Side-chain variants of a minibinder against a bacterial HPt domain protein

The target was a bacterial protein containing an HPt, or histidine phosphotransfer, domain. Its binding site was a mostly helical surface combining hydrophobic, small polar and charged side chains.

Target sequence: MTQSGYTVTVAKDLADLIPSFMSNRRKELETLRTALAASDFEELRRLGHRMKGAGSSYGFDLVSTIGKTIEDAAKASDAATIGSNLDTYEDYLAKVEIVYE

Starting binder, 83 residues: NPPNSPFEIEFRAVKRAGRKVRKLAMIFSLKHQGEDKVLDELHKYAIKLRKALKERDIEKAKEAIFNILLIIKNHDPEILKKA

The binder's first helix lay against target L14, L17, F21 and Y58, beside the acidic D13 and D16. Its second helix followed the target from R46, H49 and R50 past G53, A54, S56 and S57 to D61. All structures and binding outcomes here were computed, not measured. Each design was made from, and compared with, the best so far, called the working design.

Carrying L39→K, the binder formed a weaker predicted interaction than the starting design. The leucine, in helix 2, had rested against target R50. Lysine put a positive charge beside that arginine, so both repulsion and loss of the leucine may have contributed.

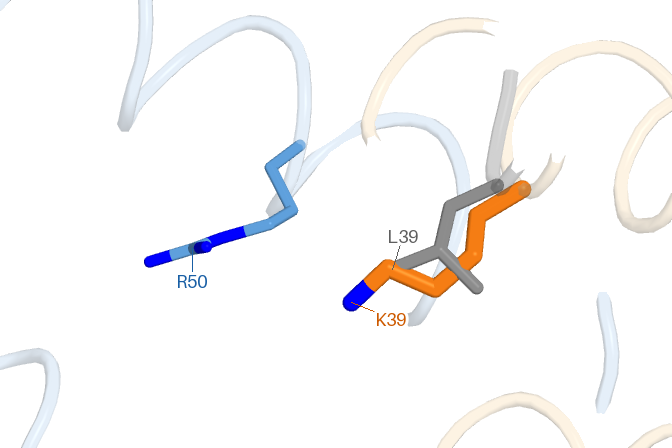
Binder L39→K beside target R50, with the old side chain gray, the new one orange and target residues blue. Here and below, any dashes link polar atoms that lie close in one sampled model; a bond that most other predictions lack is treated as absent in the text.

With R22→D, K23→R and A25→V in place, the target was predicted to be engaged far worse. Binder K23 had formed a salt bridge with target D16, the backbone of A25 had hydrogen-bonded to target Y58, and R22 had only grazed the surface. The variant could not be placed reliably, leaving the cause unresolved.

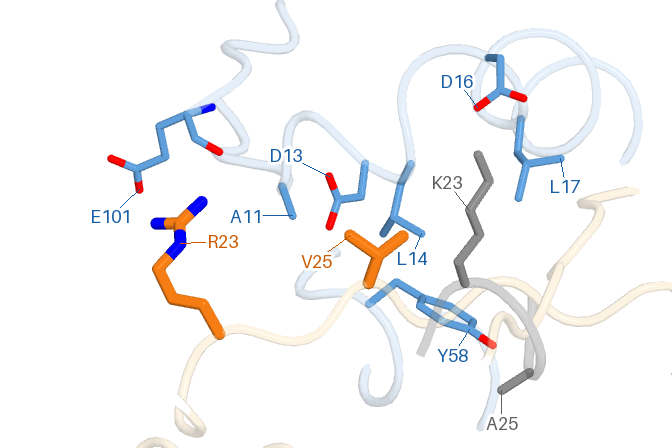
K23→R and A25→V overlaid on the earlier pose, with target D13, D16, L17 and Y58.

The A25→S variant showed better predicted binding and became the working design. Serine kept the backbone hydrogen bond from helix 1 to target Y58 and added one through its hydroxyl, while binder S29 also gained a bond to Y58. A small polar side chain seemed well suited to the edge of this tyrosine.

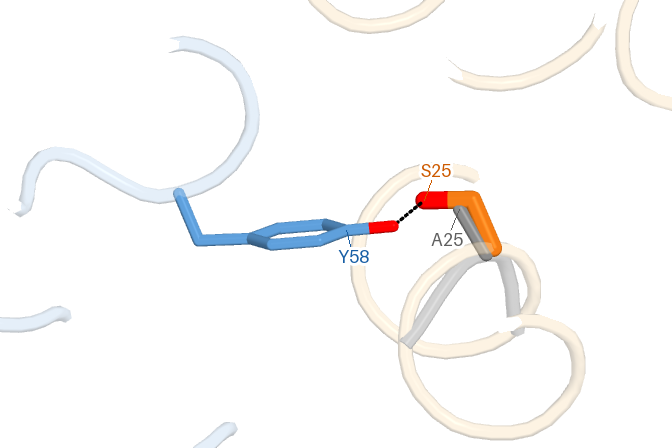
A25→S beside target Y58.

Next, R22→W, M26→W and D40→V were examined. Predicted binding was greatly diminished, and no dependable pose emerged. Binder M26 had nestled among target L14, L17, F21 and Y58, where a rigid tryptophan might not fit. The mutations also removed the charges pairing binder R22 with target D13 and binder D40 with target R50, so no single cause could be assigned.

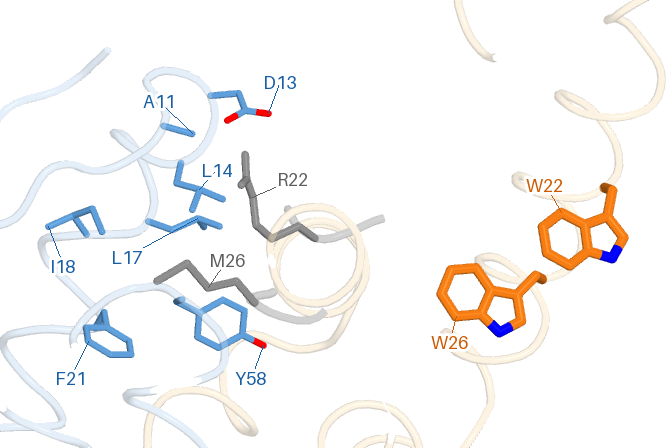
M26→W and R22→W overlaid on the earlier pose, with target D13, L14, L17, F21 and Y58.

Carrying R22→L alone, the binder formed a far weaker predicted interaction. The arginine had paired with target D13 and leaned on target Y58. Leucine cannot form that salt bridge, but without a trustworthy model of the variant, the contacts did not establish why it fell so far.

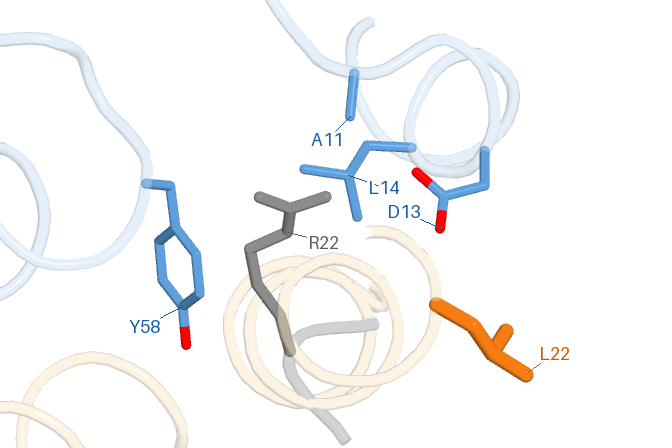
R22→L overlaid on the earlier pose, with target A11, D13, L14 and Y58.

With L30→M, D40→I and A46→M in place, modelled engagement was far worse. The methionines kept their predecessors' partners, target L17, S20 and F21 for position 30 and target S57 for position 46. Isoleucine touched target H49 but gave up the aspartate's hydrogen bond to it and salt bridge to target R50. Binder R50 also lost its pairing with target D61. These polar losses plausibly contributed.

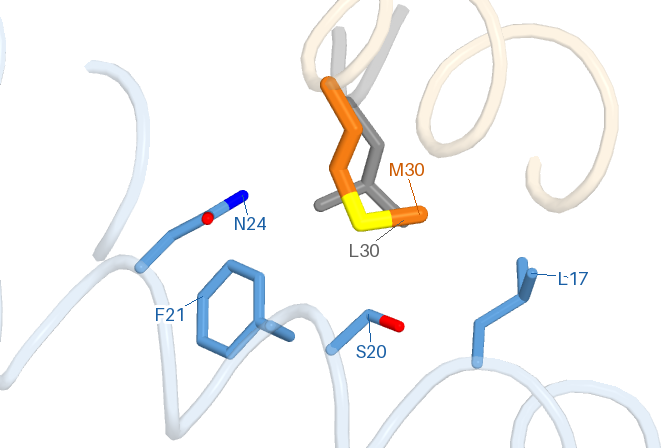
L30→M among target L17, S20, F21 and N24.

The variant with K23→R, L30→I and I47→L showed far poorer predicted binding. Binder K23 had reached target D13, L14, D16 and L17, binder L30 had lain against target L17, S20 and F21, and binder I47 had met target S56. Each mutation conserved chemical class, suggesting that shape mattered somewhere, although the new pose was too uncertain to show where.

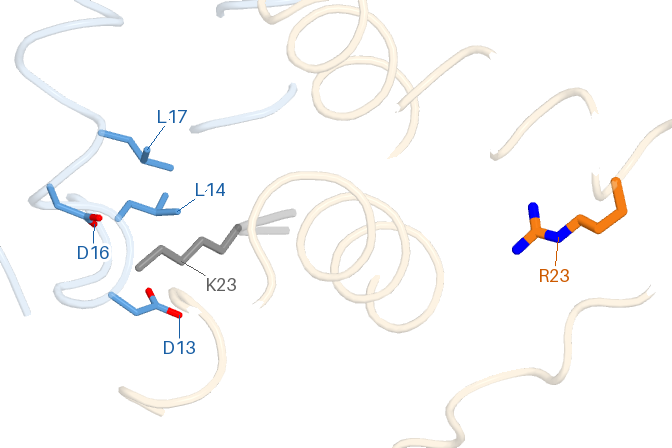
K23→R overlaid on the earlier pose, with target D13, L14, D16 and L17.

M26→Q, H43→D and I47→T were examined together, and computed binding dropped sharply. Glutamine retained only target Y58 from the methionine's hydrophobic cluster, aspartate lost the histidine's hydrogen bond to target R50, and binder S25 no longer bonded to Y58. New hydrogen bonds from the threonine to target S56 and S57 apparently could not compensate.

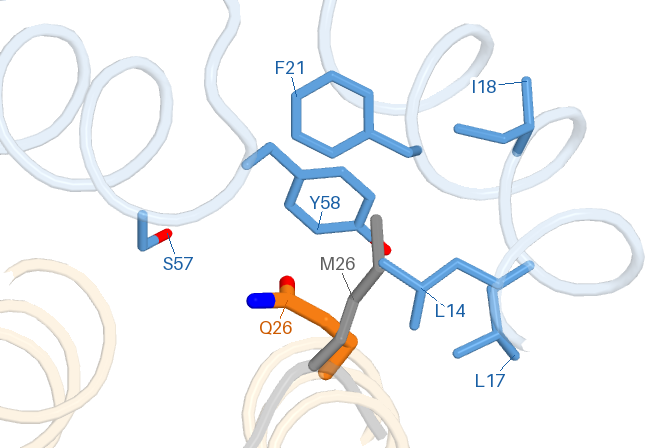
M26→Q among target L14, L17, F21 and Y58.

Carrying K23→H, D36→Q and D40→L, the binder formed a much weaker predicted interaction. All three original residues had made salt bridges: K23 to target D16, D36 to target R46 and R50, and D40 to target R50. Loss of charge complementarity on both helices was a reasonable explanation, though no reliable structure was available to check it.

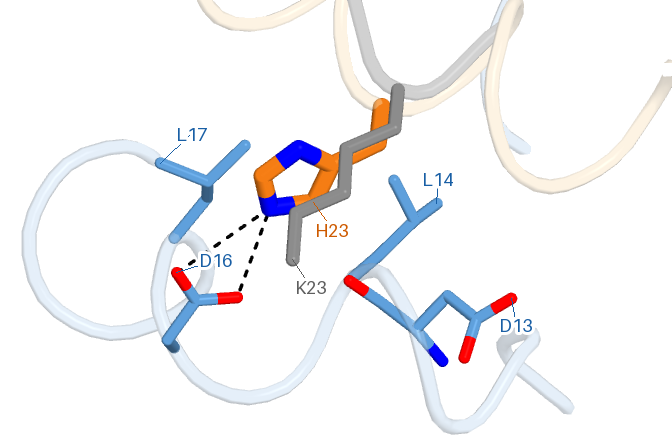
K23→H beside target D13, L14, D16 and L17.

With A46→V in place, the target was predicted to be engaged about as well as by the working design, which was retained. Valine sat against target S57 as alanine had. Binder R22 and R50 gained contacts with that serine, while R22, L30 and Q33 lost packing elsewhere. The site seemed to accept a little more bulk without rewarding it.

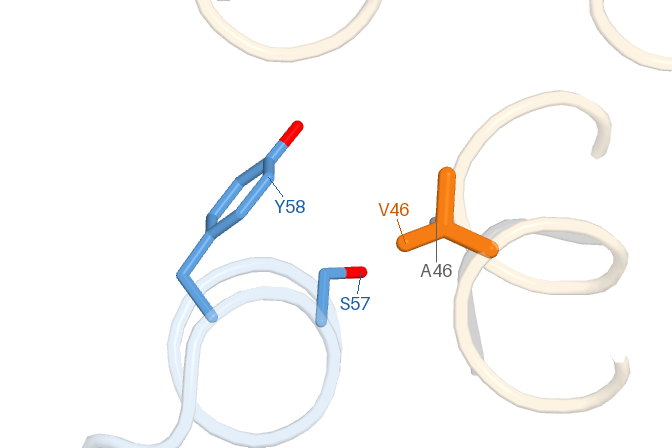
A46→V beside target S57 and Y58.

The D40→S variant showed poorer predicted binding. Serine preserved the hydrogen bond to target H49 but lost the salt bridge to target R50, and binder S29 lost its bond to target Y58. This suggested that a neutral hydrogen-bonding group was an incomplete substitute for an acid beside the basic patch.

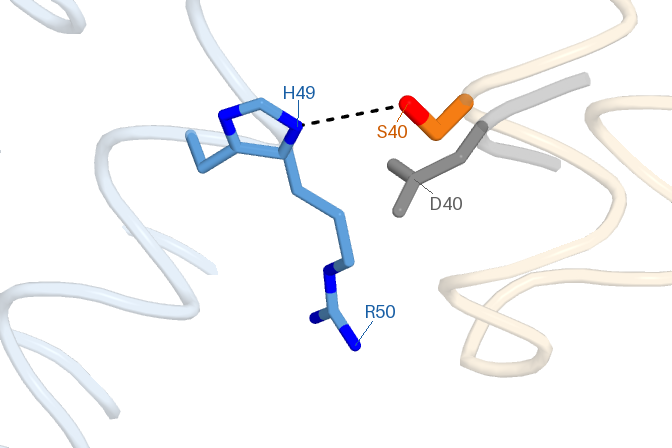
D40→S beside target H49 and R50.

The next design combined R19→D, H43→W and A46→L. Modelled binding was greatly diminished. Aspartate brought a like charge near target D13, tryptophan covered target R50, G53 and A54 without the histidine's hydrogen bond, and leucine reached beyond target S57 to Y58. Binder S25 lost its bonds to that tyrosine, perhaps because the added bulk disturbed the fit.

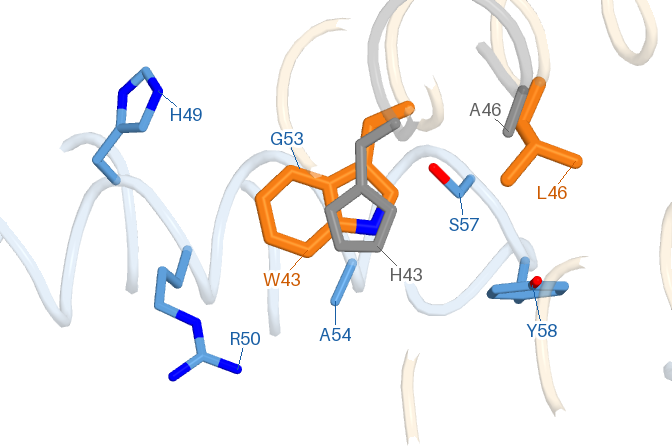
H43→W and A46→L with target R50, G53, A54, S57 and Y58.

Carrying R19→Y, D36→E and H43→Q, the binder formed a far weaker computed interaction. Position 19 still only brushed target D13, glutamate kept the salt bridges to target R46 and R50, and glutamine still hydrogen-bonded to target R50. Position 43 lost target A54, binder S29 its bond to target Y58, and binder Q33 its packing against target N24. These modest changes did not readily explain so large a drop.

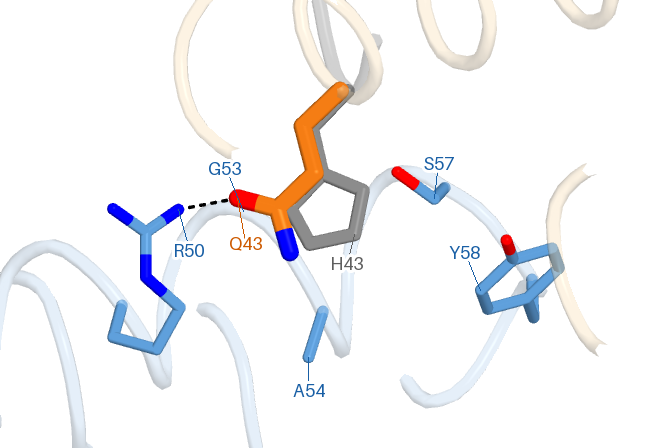
H43→Q with target R50, G53, A54, S57 and Y58.

With L30→Y in place, predicted engagement was far worse. The leucine had fitted against target L17, S20 and F21. A long aromatic side chain may have been too large for this contact between helices, but the variant's placement was too doubtful to confirm crowding.

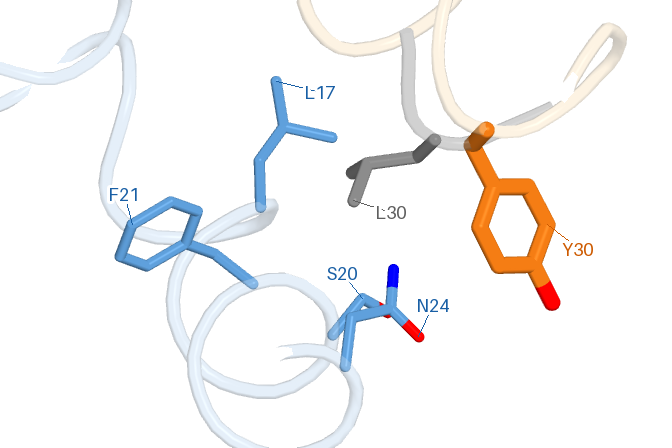
L30→Y among target L17, S20, F21 and N24.

The H43→L variant showed far poorer predicted binding. Histidine had hydrogen-bonded to target R50 while lying over the small target residues G53 and A54. Leucine touched G53 and Y58 but lost both that bond and A54. As a lone mutation, it suggested that a flat, polar ring suited this surface better than a branched hydrocarbon.

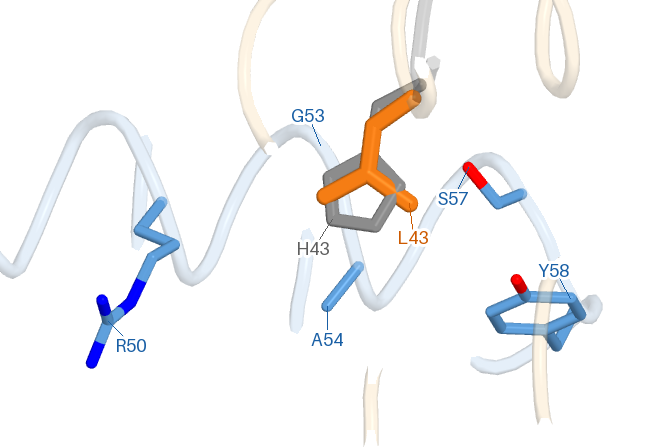
H43→L with target R50, G53, A54, S57 and Y58.

R19→N, V21→A and R22→L were then examined together. Predicted binding was enhanced, and this became the working design. Asparagine settled against target A11 and D13, where arginine had made only glancing contact, and position 21 had no steady partner before or after. Leucine at 22 gave up the salt bridge to target D13 and merely skimmed the surface, while binder D40 and R50 gained packing against target H49 and Y58, respectively. Since R22→L alone had fared so badly, its effect evidently depended on one or both accompanying mutations.

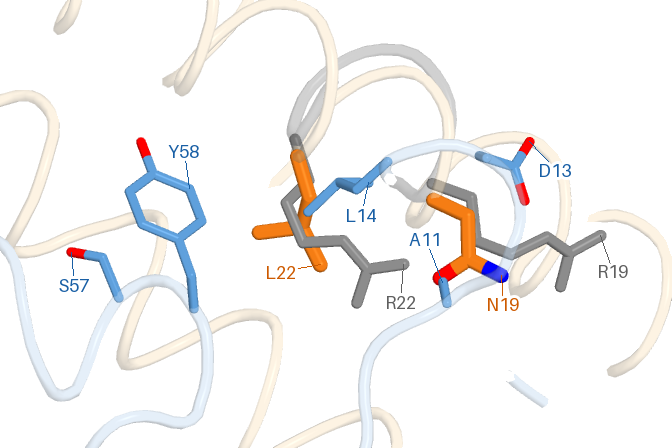
R22→L and R19→N with target A11, D13, L14, S57 and Y58.

Carrying N1→P, G34→K and A46→V, the binder formed a weaker predicted interaction than the new working design. Position 1 had no steady target contact, and valine still met target S57. The lysine, in a loop, lay near target R50, where its charge may have been unfavorable. Binder N19 lost target A11 and binder D40 its packing against target H49, but neither loss could be traced to one mutation.

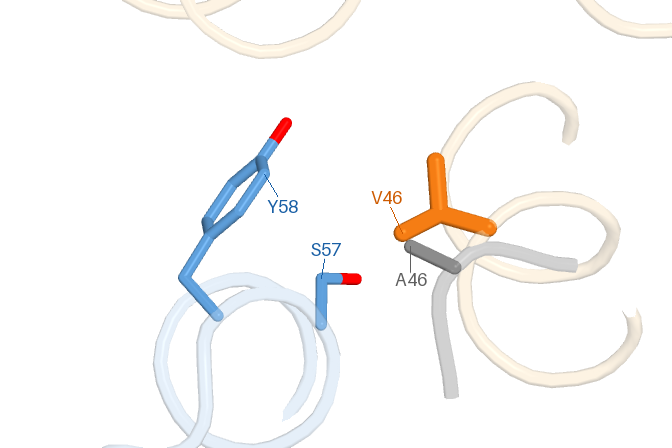
A46→V beside target S57 and Y58.

With L39→N in place, modelled engagement was worse. Neither residue contacted the target steadily in this background, so direct contacts offered no explanation, although binder S29 lost its bond to target Y58. Asparagine favors helices less than leucine does, and the earlier lysine result also fitted a preference for a nonpolar residue here.

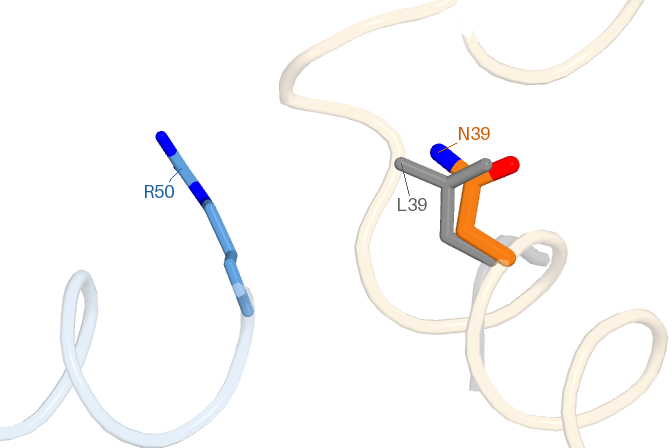
L39→N near target R50.

The variant with S25→A, A46→L and R50→L showed far poorer predicted binding. Alanine kept only the backbone bond to target Y58, and the bond from binder S29 disappeared too, reversing the earlier gains. Both leucines lay against target S57 and Y58, but position 50 lost its hydrogen bond to the backbone of target S56. Nonpolar contact apparently did not replace these polar interactions.

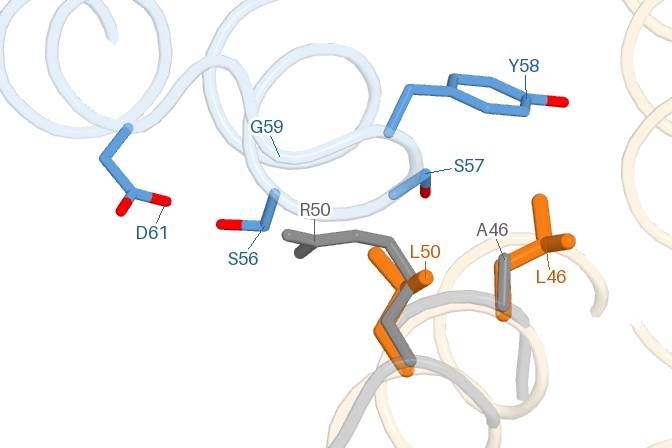
Binder R50→L and A46→L with target S56, S57, Y58, G59 and D61.

The best design overall carried R19→N, V21→A, R22→L and A25→S. Its interface was modelled with confidence, and it was predicted to bind far better than the start.

Final sequence: NPPNSPFEIEFRAVKRAGNKALKLSMIFSLKHQGEDKVLDELHKYAIKLRKALKERDIEKAKEAIFNILLIIKNHDPEILKKA

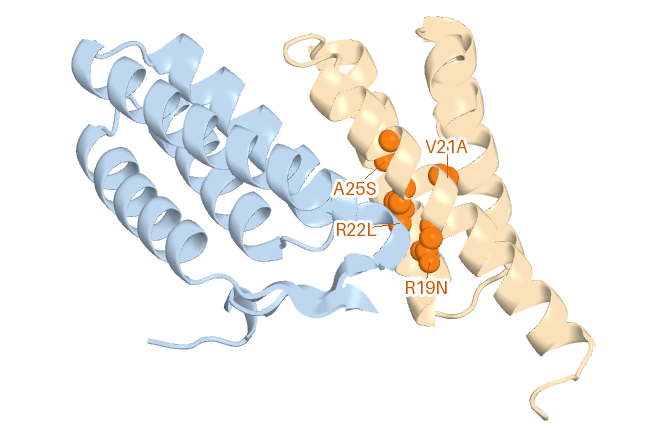
The final complex, with the target pale blue, the binder pale orange and side chains that differ from the start as orange spheres.

On helix 1, the predictions favored hydrophobic packing bordered by polar contacts. Binder M26 filled the cluster of target L14, L17, F21 and Y58, with binder I27 and L30 alongside and K23 paired with target D16. Serine at 25 was the one isolated improvement, joining binder S29 in hydrogen-bonding to target Y58. Binder N19, A21 and L22 were supported only as a set.

On helix 2, they favored aspartates at 36 and 40 facing target R46, H49 and R50, leucine at 39, and histidine at 43 over target G53 and A54. A small residue at 46, isoleucine at 47 and arginine at 50 covered target S56 to Y58, though the last two were never varied alone. The predictions argued against tyrosine at 30, lysine or asparagine at 39, serine at 40, leucine at 43, and leucine at 22 without its accompanying mutations. Less directly, they discouraged replacing M26 or K23, or putting a large side chain at 46.